# Changing an antibody Fv against S-adenosylmethionine decarboxylase

Target, the S-adenosylmethionine decarboxylase proenzyme from Bacillales: MDTMGRHVISELWGCDFDKLNDMEFIEKTFVDAALKSGAEIREVAFHKFAPQGVSGVVIISESHLTIHSFPEHGYASIDVYTCGHLDPTIAADYIAEALGAQTRETIELPRGMGPIEIKQAKAL

Starting Fv: VH: QVQLQESGPGLVKPSQTLSLTCSFSGFSISNIFFRWGWIRQPSGKGLEWLAYISSSGSTRYNPSLKSRLTISKDTSKNQVSLKITSVTAADTAVYFCARDDFQGFDYWGQGTLVTVSS VL: DIQMTQSTSSLSASVGDRVTITCRASQRINKLVAWYQQKPGKAVKLLIYYTSTLQSGVPSRFSGSGSGTDYTLTISSLQQEDFATYFCQQAHSLTRTFGQGTKLEIK

Predicted starting complex, target first:
């Protein structure tokens, strides 16, 4: 094994305000993404902020997926961290499509390899 | 139009192997966002999940039946198949194939009755 | 395996009634529950997934709720066509299990 985990971080821009402000939609989207990437879900916790914005986490047997949304900016920060043979890009791609991201910037970090080396994923 | 259709033998004798095929139309079984499953229902009883197979060929089986089940797919024919070995009267049921959207089976076939009888 | 228990096997109700069907999981299932409708001699129909999300084409009189181990399907104003058997199913585990079913009979 080359790494103990794969950690994808994505900047999602140009997303729809109503989707980014909809906690139930975001929760369902993240649960779908986790399941379609082959993960087993352990816990799900999401919180809606006033006046807008959602933060949440899906804990899987092999790490987690997280989001914090900024609907007023059409922006969401997400991360997908998986261990074993799971591919975190499946979930990251699914989420970006579901949230309607017009552009995104993605970086993948290998975890558990000593000093941190930044592996940049391809831009949208 | 998405359609799923089961095909099976109708009658099987005890100890033989039951073979079922599901033909899909209106979508491809190569789609990575779905799995393809089999569920059965004995007369007057509930639903029992049997197996599913992913587009990549990864399989999962009901643990109580795992040693007797084999699920497979034929991508060129857009078909999914199930075999149950060493059948008994307890395997008499209506057998359904279904598309799995990971949170639920969103399309089901009409079902095919299989009777296990001497 | 995760057991799904529908404690009521049969219900009778009249058109227009509000009907609630319950389902209990043997462990927490993180809202990963689906509800199905089966009419005699007909294909099974998905009604609801992820506790409360209506499948496309399902009438809005159907709704779902719950958390942890306890989940419900509600029909807000029962119609003649709602005579059927209703099943819950957990999608939390990689192995799937259904409740025993609740038969809804229209008076």
């Amino acid at each position: 094994m080359d790494t103990m985990g794969r950690h994808v971080i994505s900047e999602l821009w140009g997303c729809d305000f109503d989707k980014l402000n909809d906690m139930e939609f975001i929760e369902k989207t993240f649960v779908d993404a986790a399941l379609k990437s082959g993960a087993e879900i352990r816990e799900v916790a999401f919180h809606k902020f006033a006046p807008q914005g959602v933060s949440g986490v899906v804990i899987i047997s092999e790490s987690h997926l997280t989001i914090h949304s900024f609907p007023e900016h059409g922006y969401a920060s997400i991360d997908v961290y998986t261990c074993g043979h799971l591919d975190p890009t499946i979930a990251a791609d699914y989420i970006a499509e579901a949230l309607g991201a017009q552009t995104r910037e993605t970086i993948e970090l290998p975890r558990g390899m000593g000093p941190i080396e930044i592996k940049q994923a391809k831009a949208l | 139009q998405v359609q799923l259709q089961e095909s099976g033998p109708g009658l099987v004798k005890p100890s033989q192997t039951l073979s079922l095929t599901c033909s899909f139309s209106g979508f491809s079984i190569s789609n990575i966002f779905f799995r393809w499953g089999w569920i059965r229902q004995p007369s007057g009883k509930g639903l029992e999940w049997l197996a599913y197979i992913s587009s990549s060929g990864s399989t999962r089986y009901n643990p109580s039946l795992k040693s007797r089940l084999t699920i497979s797919k034929d991508t060129s024919k857009n078909q999914v198949s199930l075999k149950i070995t060493s059948v008994t009267a307890a395997d008499t049921a209506v057998y359904f194939c279904a598309r799995d959207d990971f949170q639920g089976f969103d399309y089901w076939g009409q079902g095919t009755l299989v009777t296990v009888s001497s | 395996d995760i057991q799904m228990t529908q404690s009521t096997s049969s219900l009778s109700a009249s058109v227009g009634d509000r009907v609630t069907i319950t389902c209990r999981a043997s462990q927490r299932i993180n809202k990963l529950v689906a509800w199905y409708q089966q009419k005699p001699g007909k294909a099974v129909k998905l009604l609801i997934y992820y506790t409360s999300t209506l499948q496309s084409g399902v009438p809005s009189r159907f709704s779902g709720s719950g958390s942890g181990t306890d989940y419900t399907l509600t029909i807000s104003s029962l119609q003649q066509e709602d005579f059927a058997t209703y099943f819950c199913q957990q999608a939390h585990s990689l192995t799937r299990t259904f409740g025993q079913g609740t038969k809804l009979e229209i008076k």

The site on the target combines helical residues (Glu27, Lys28, Val31, Asp32, Leu35, Lys36, Ile90 and Tyr94), the loop residue Ile41, and a strand carrying Arg42, Glu43 and Val44. All structures and binding outcomes here come from computation, and none is measured.

Each design is made from, and compared with, the baseline: the best design so far. Numbering runs sequentially along each chain and follows no antibody scheme.

## Around CDR-L2 and CDR-H1

Problem: What happens when light-chain Gln55, in CDR-L2, changes to Ala?

Solution: Predicted binding is about the same. Neither residue keeps a contact with the target, so shortening the side chain probably costs little. The baseline stays.

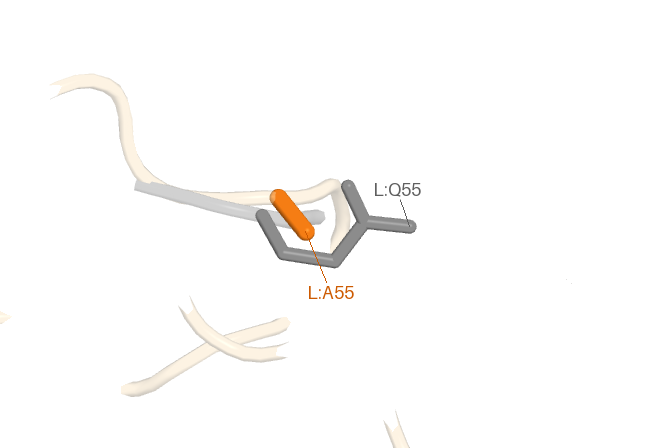
Light-chain Gln55 to Ala, with the old side chain gray and the new one orange; target residues, blue in close-ups, are too distant to appear. The close-ups each come from a single predicted structure, whose polar contacts are dashed; the description keeps to bonds found in a majority of the models.

Problem: How does a design fare with heavy-chain Phe33 to Val in CDR-H1 and light-chain Tyr49 to Val in the framework?

Solution: It is predicted to bind far more weakly and is dropped. Phe33 lies against target Lys36 and Tyr94 and makes a backbone hydrogen bond to Lys36, while Tyr49 only grazes target Lys28. The design has no reliable pose. Lost aromatic packing is a plausible cause, but neither change is tested alone.

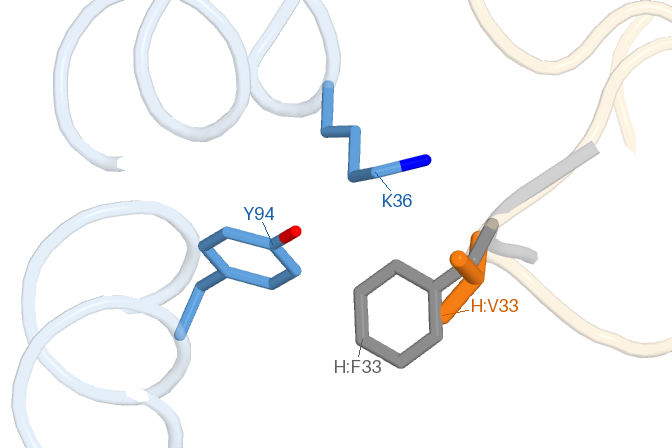
Heavy-chain Phe33 to Val, with target Lys36 and Tyr94.

Problem: What about heavy-chain Phe33 to Ser together with heavy-chain Asp101 to Arg, in CDR-H3?

Solution: Much weaker binding is predicted, and the baseline stands. Ser removes the ring, and Arg puts a positive charge where Asp101 forms a salt bridge with target Lys36. Either could hurt, though the new contacts cannot be placed with any certainty.

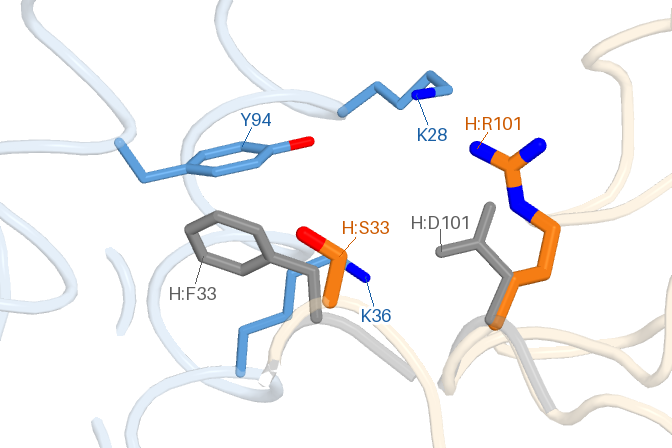
Heavy-chain Phe33 to Ser and Asp101 to Arg, laid onto the baseline pose, with target Lys28, Lys36 and Tyr94.

## The light-chain loops and their neighbours

Problem: What follows from light-chain Asn30 to Leu in CDR-L1, plus light-chain Ala91 to Gly in CDR-L3?

Solution: This design is predicted to bind more tightly and becomes the baseline. Asn30 hydrogen-bonds to the backbone of target Arg42, whereas Leu30 packs against Ile41 and Arg42. Position 91 has no lasting contact either way, and light-chain Leu32 loses its contact with Ile41. Leucine plausibly suits isoleucine and the nonpolar stem of arginine, but Gly91 may share the credit.

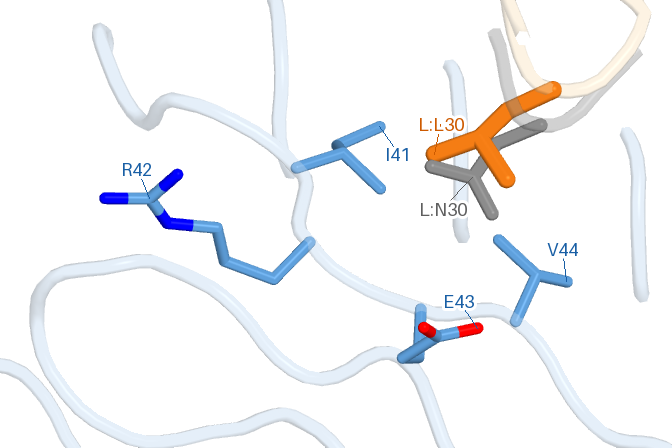
Light-chain Asn30 to Leu, with target Ile41, Arg42, Glu43 and Val44.

Problem: How does binding respond to heavy-chain Gln103 to Tyr in CDR-H3 and light-chain His92 to Trp in CDR-L3?

Solution: It is predicted to weaken sharply, so neither change is kept. In the baseline, Gln103 rests on target Leu35 and His92 hydrogen-bonds to the backbone of target Ile41. The larger rings may crowd the interface, but there is no dependable pose to confirm this.

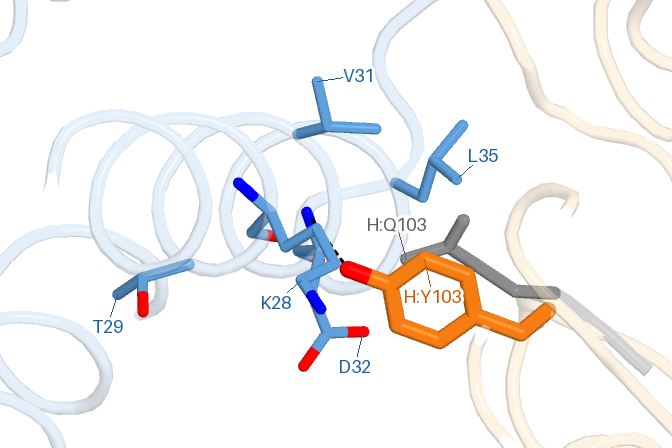
Heavy-chain Gln103 to Tyr, with target Lys28, Val31, Asp32 and Leu35.

Problem: What does light-chain Thr53 to Asp, in CDR-L2, do?

Solution: The design is predicted to bind more weakly, and Thr53 stays. Both residues pack against target Lys28. Asp adds a salt bridge to it, and light-chain Leu94 gains contact with target Glu40. These gains do not explain the result: an added salt bridge need not improve a prediction.

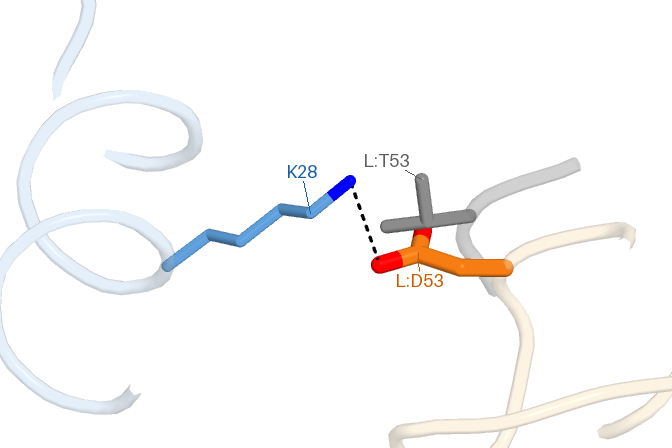
Light-chain Thr53 to Asp, with target Lys28.

Problem: In the same loop, what is the effect of light-chain Tyr50 to Arg?

Solution: The Fv is predicted to bind far more weakly, so Tyr50 remains. Tyrosine hydrogen-bonds to target Glu27 and packs across Glu27, Lys28 and Val31. With Arg, no trustworthy pose emerges. This patch appears to need the broad ring and its hydroxyl more than a charge opposite to Glu27.

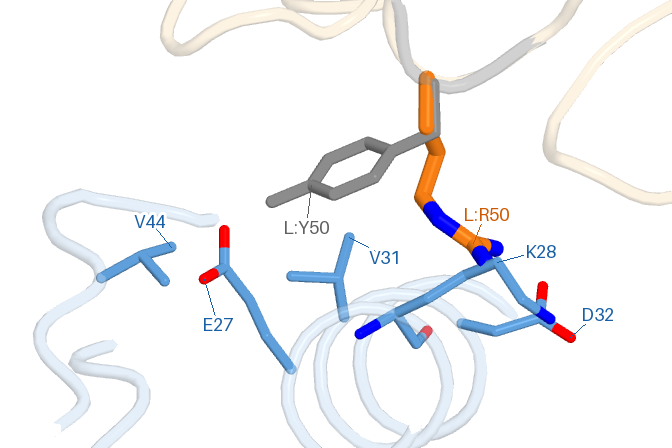
Light-chain Tyr50 to Arg, laid onto the baseline pose, with target Glu27, Lys28 and Val31.

Problem: Suppose light-chain Leu30 changes to Asp and light-chain His92 to Tyr. What results?

Solution: Predicted binding is much weaker, and the pair is discarded. It replaces the leucine packed against target Ile41 and Arg42 and the histidine bonded to the Ile41 backbone. The new arrangement is uncertain, but a charge beside nonpolar Ile41, or extra bulk at 92, could be responsible.

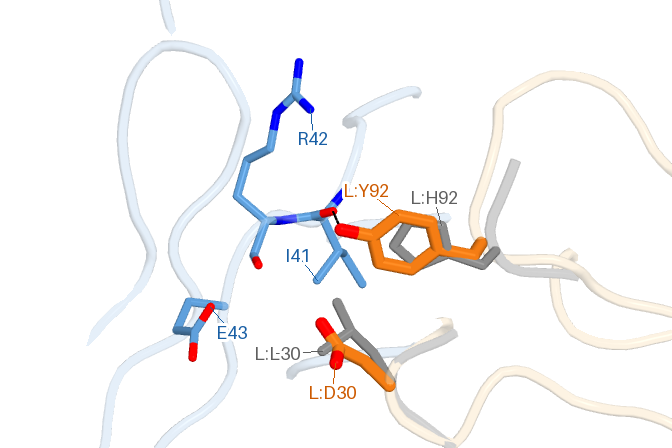
Light-chain Leu30 to Asp and His92 to Tyr, with target Ile41, Arg42 and Glu43.

Problem: How does heavy-chain Ser54 to Asp in CDR-H2, combined with light-chain His92 to Val, compare?

Solution: The design is predicted to bind more tightly, and both changes enter the baseline. Position 54 holds no steady contact before or after. Val92 gives up the backbone hydrogen bond and only brushes target Glu40 and Ile41. The contacts leave the gain unexplained, and neither change can claim it alone.

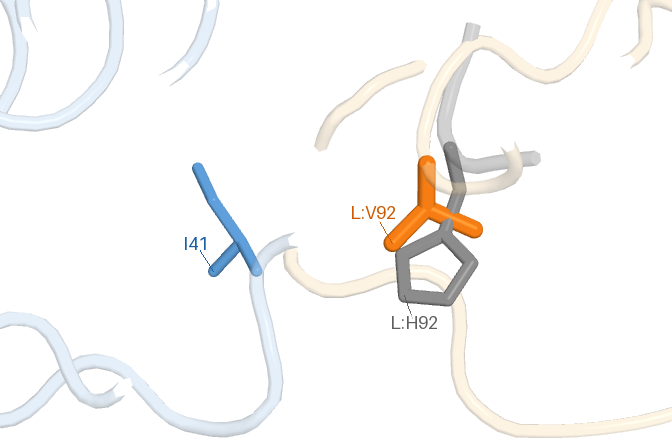
Light-chain His92 to Val, with target Ile41.

Problem: Within CDR-L3, what comes of light-chain Gly91 to Pro and Leu94 to Ile?

Solution: Weaker binding is predicted, leaving the baseline in place. Gly91 lightly touches target Leu35 and Leu94 rests against target Glu40, but neither replacement keeps a contact. Heavy-chain Asp101 also loses its backbone hydrogen bond to target Lys36. Rigid proline or the different branching of isoleucine may alter how the loop sits.

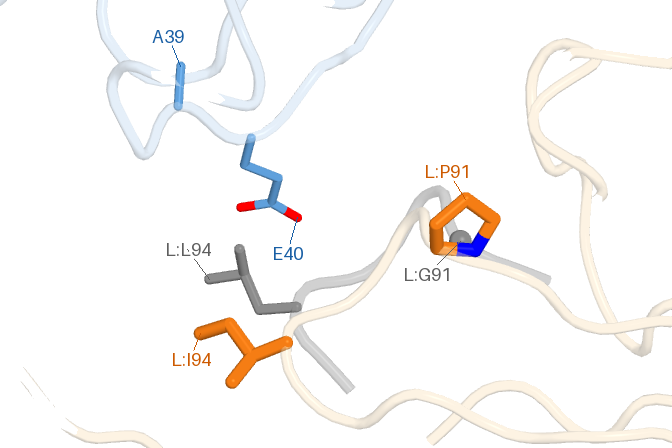
Light-chain Leu94 to Ile and Gly91 to Pro, with target Ala39 and Glu40.

## CDR-H2 and CDR-H3

Problem: What does heavy-chain Ser58 to Gly, in CDR-H2, do to binding?

Solution: The prediction hardly moves, and Ser58 is retained. Neither residue engages the target steadily. Light-chain Leu30 picks up a contact with target Glu43, without evident benefit.

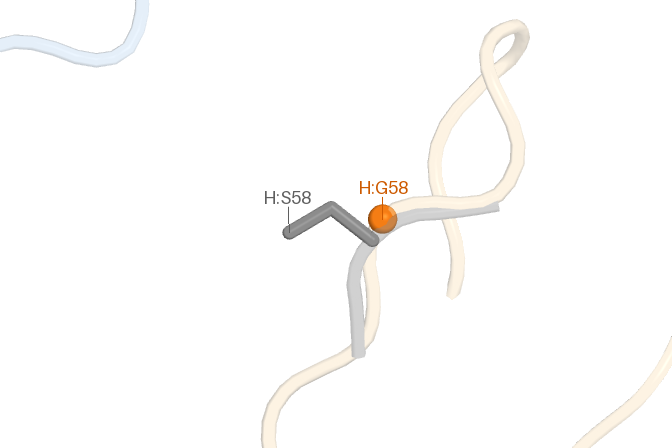
Heavy-chain Ser58 to Gly, with no target residue near enough to draw.

Problem: How does heavy-chain Gln103 to Leu fare?

Solution: With Leu, the Fv is predicted to bind more tightly, making this the new baseline. Gln103 lies on target Leu35, while Leu103 lies against Lys28 and Asp32, and light-chain Leu32 gains packing on Leu35. A medium-sized nonpolar side chain probably fits the carbon portions of these charged helix residues.

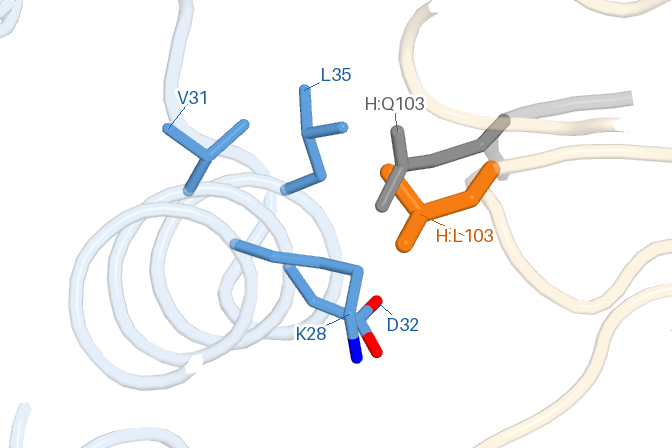
Heavy-chain Gln103 to Leu, with target Lys28, Val31, Asp32 and Leu35.

Problem: What if heavy-chain Phe102 changes to Val and its neighbour Leu103 to Asn?

Solution: The design is predicted to bind much more weakly and is set aside. Val102 still meets target Leu35 and Lys36, but with a smaller side chain. Asn103 trades packing on target Lys28 and Asp32 for a hydrogen bond to Asp32. Heavy-chain Asp101 escapes the like charge of Asp32 but loses its backbone bond to Lys36. Reduced nonpolar coverage likely outweighs the polar gains.

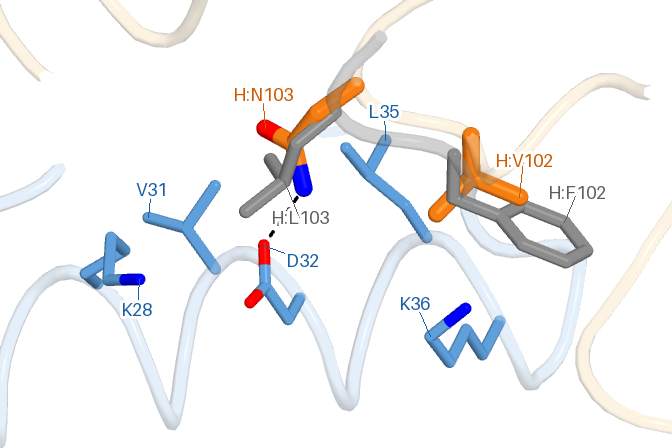
Heavy-chain Phe102 to Val and Leu103 to Asn, with target Lys28, Asp32, Leu35 and Lys36.

## Across the target's helix and strand

Problem: What is the outcome of heavy-chain Phe33 to Glu with light-chain Tyr50 to Asp?

Solution: Far weaker binding is predicted, and both are rejected. The pose shifts, and Glu33 keeps none of the ring's contacts with target Lys36 and Tyr94. Asp50 packs and forms a salt bridge with target Lys28, but loses Glu27 and Val31 and sits near negative Asp32. Heavy-chain Asp101 loses its salt bridge, and heavy-chain Leu103 exchanges Lys28 for Leu35. Acids seem poor substitutes for this pair of rings.

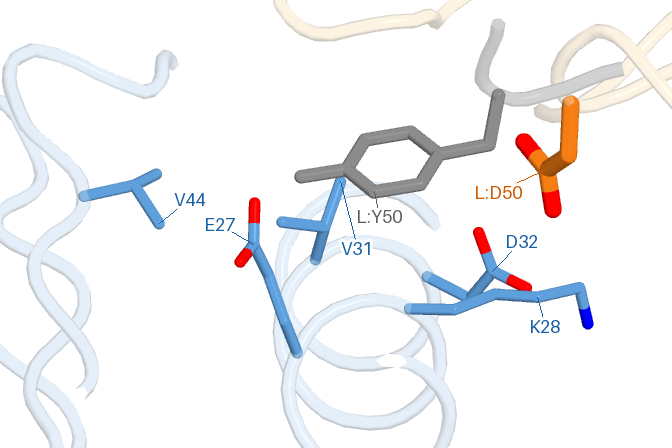
Light-chain Tyr50 to Asp, with target Glu27, Lys28, Val31 and Asp32.

Problem: What happens with light-chain Leu30 to Asn and Gly91 to Ala, restoring both starting residues?

Solution: The Fv is predicted to bind more weakly, so Leu30 and Gly91 stay. Asn30 merely skims target Ile41 and Arg42, and light-chain Arg28 loses its salt bridge to target Glu43. Ala91 now grazes target Leu35 and heavy-chain Phe33 reaches target Asp93, apparently without compensating. This again favors the pair without separating its members.

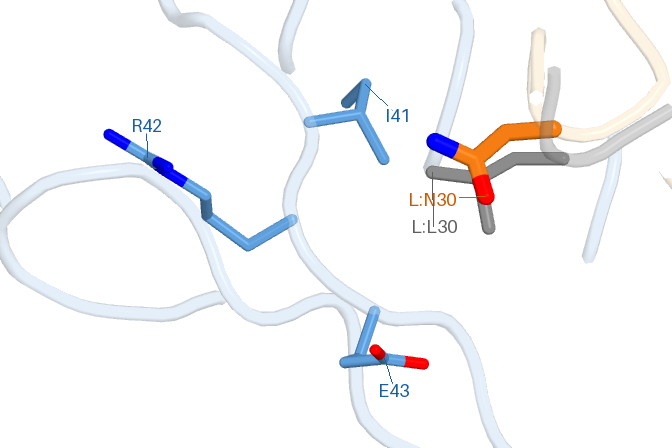
Light-chain Leu30 to Asn, with target Ile41, Arg42 and Glu43.

Problem: How does heavy-chain Asp101 to Pro compare with the baseline?

Solution: It is predicted to bind about equally well and is not adopted. Pro keeps the backbone hydrogen bond to target Lys36, while removing both the salt bridge and the negative charge near target Asp32. The lost attraction and lost repulsion may cancel.

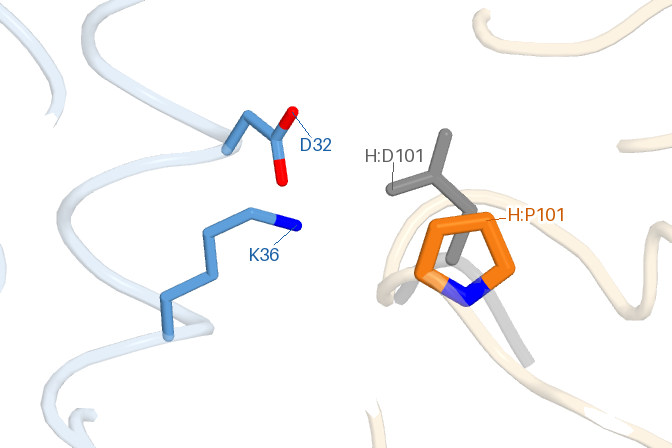
Heavy-chain Asp101 to Pro, with target Asp32 and Lys36.

Problem: What results from light-chain Arg28 to Glu, in CDR-L1, plus light-chain Tyr50 to Trp?

Solution: This design is predicted to bind more weakly, and the baseline holds. Glu28 loses the salt bridge to target Glu43. Trp50 preserves packing on target Glu27, Lys28 and Val31 but lacks the hydrogen bond. Light-chain Leu30 loses target Arg42, although heavy-chain Phe33 gains target Asp93 and Glu97. Either missing polar contact could contribute.

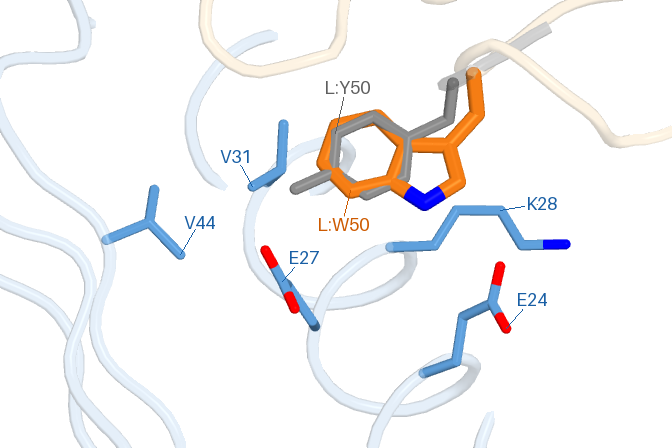
Light-chain Tyr50 to Trp, with target Glu27, Lys28 and Val31.

## The whole interface

The best design carries heavy-chain Ser54 to Asp and Gln103 to Leu, with light-chain Asn30 to Leu, Ala91 to Gly and His92 to Val. It is predicted to bind far more tightly than the starting Fv, and its interface is modelled with confidence.

Its sequence: VH: QVQLQESGPGLVKPSQTLSLTCSFSGFSISNIFFRWGWIRQPSGKGLEWLAYIDSSGSTRYNPSLKSRLTISKDTSKNQVSLKITSVTAADTAVYFCARDDFLGFDYWGQGTLVTVSS VL: DIQMTQSTSSLSASVGDRVTITCRASQRILKLVAWYQQKPGKAVKLLIYYTSTLQSGVPSRFSGSGSGTDYTLTISSLQQEDFATYFCQQGVSLTRTFGQGTKLEIK

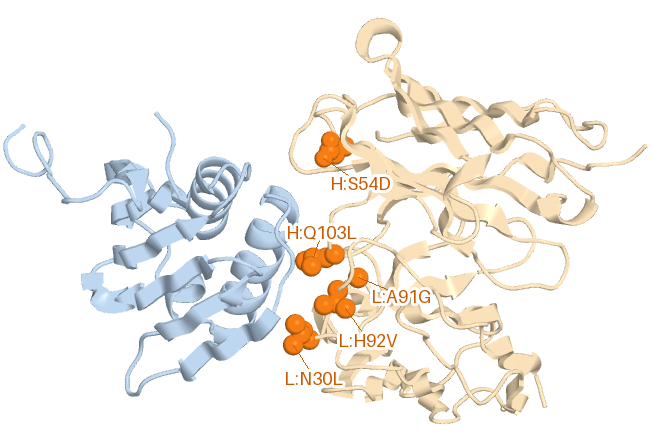
The final complex, with the target pale blue, the binder pale orange and side chains that differ from the start as orange spheres.

The predictions favor aromatic coverage of the target's helical surface: heavy-chain Phe33 on Lys36 and Tyr94, heavy-chain Phe102 on Leu35 and Lys36, and light-chain Tyr50 on Glu27, Lys28 and Val31. They also favor leucine at heavy-chain 103 and, alongside Gly91, at light-chain 30. Light-chain Val92 is supported only in combination with heavy-chain Asp54. Positive light-chain Arg28 and Lys31 pair with target Glu43 and Glu27, while heavy-chain 101 accepts Asp or Pro, both retaining the backbone bond to Lys36.

The predictions disfavor designs that replace those rings with small or charged residues, put Trp or Tyr at light-chain 92, or put Asp at light-chain 53, although much of this evidence comes from paired changes. On this charged surface, they generally favor keeping nonpolar packing over trading it for a new hydrogen bond or salt bridge.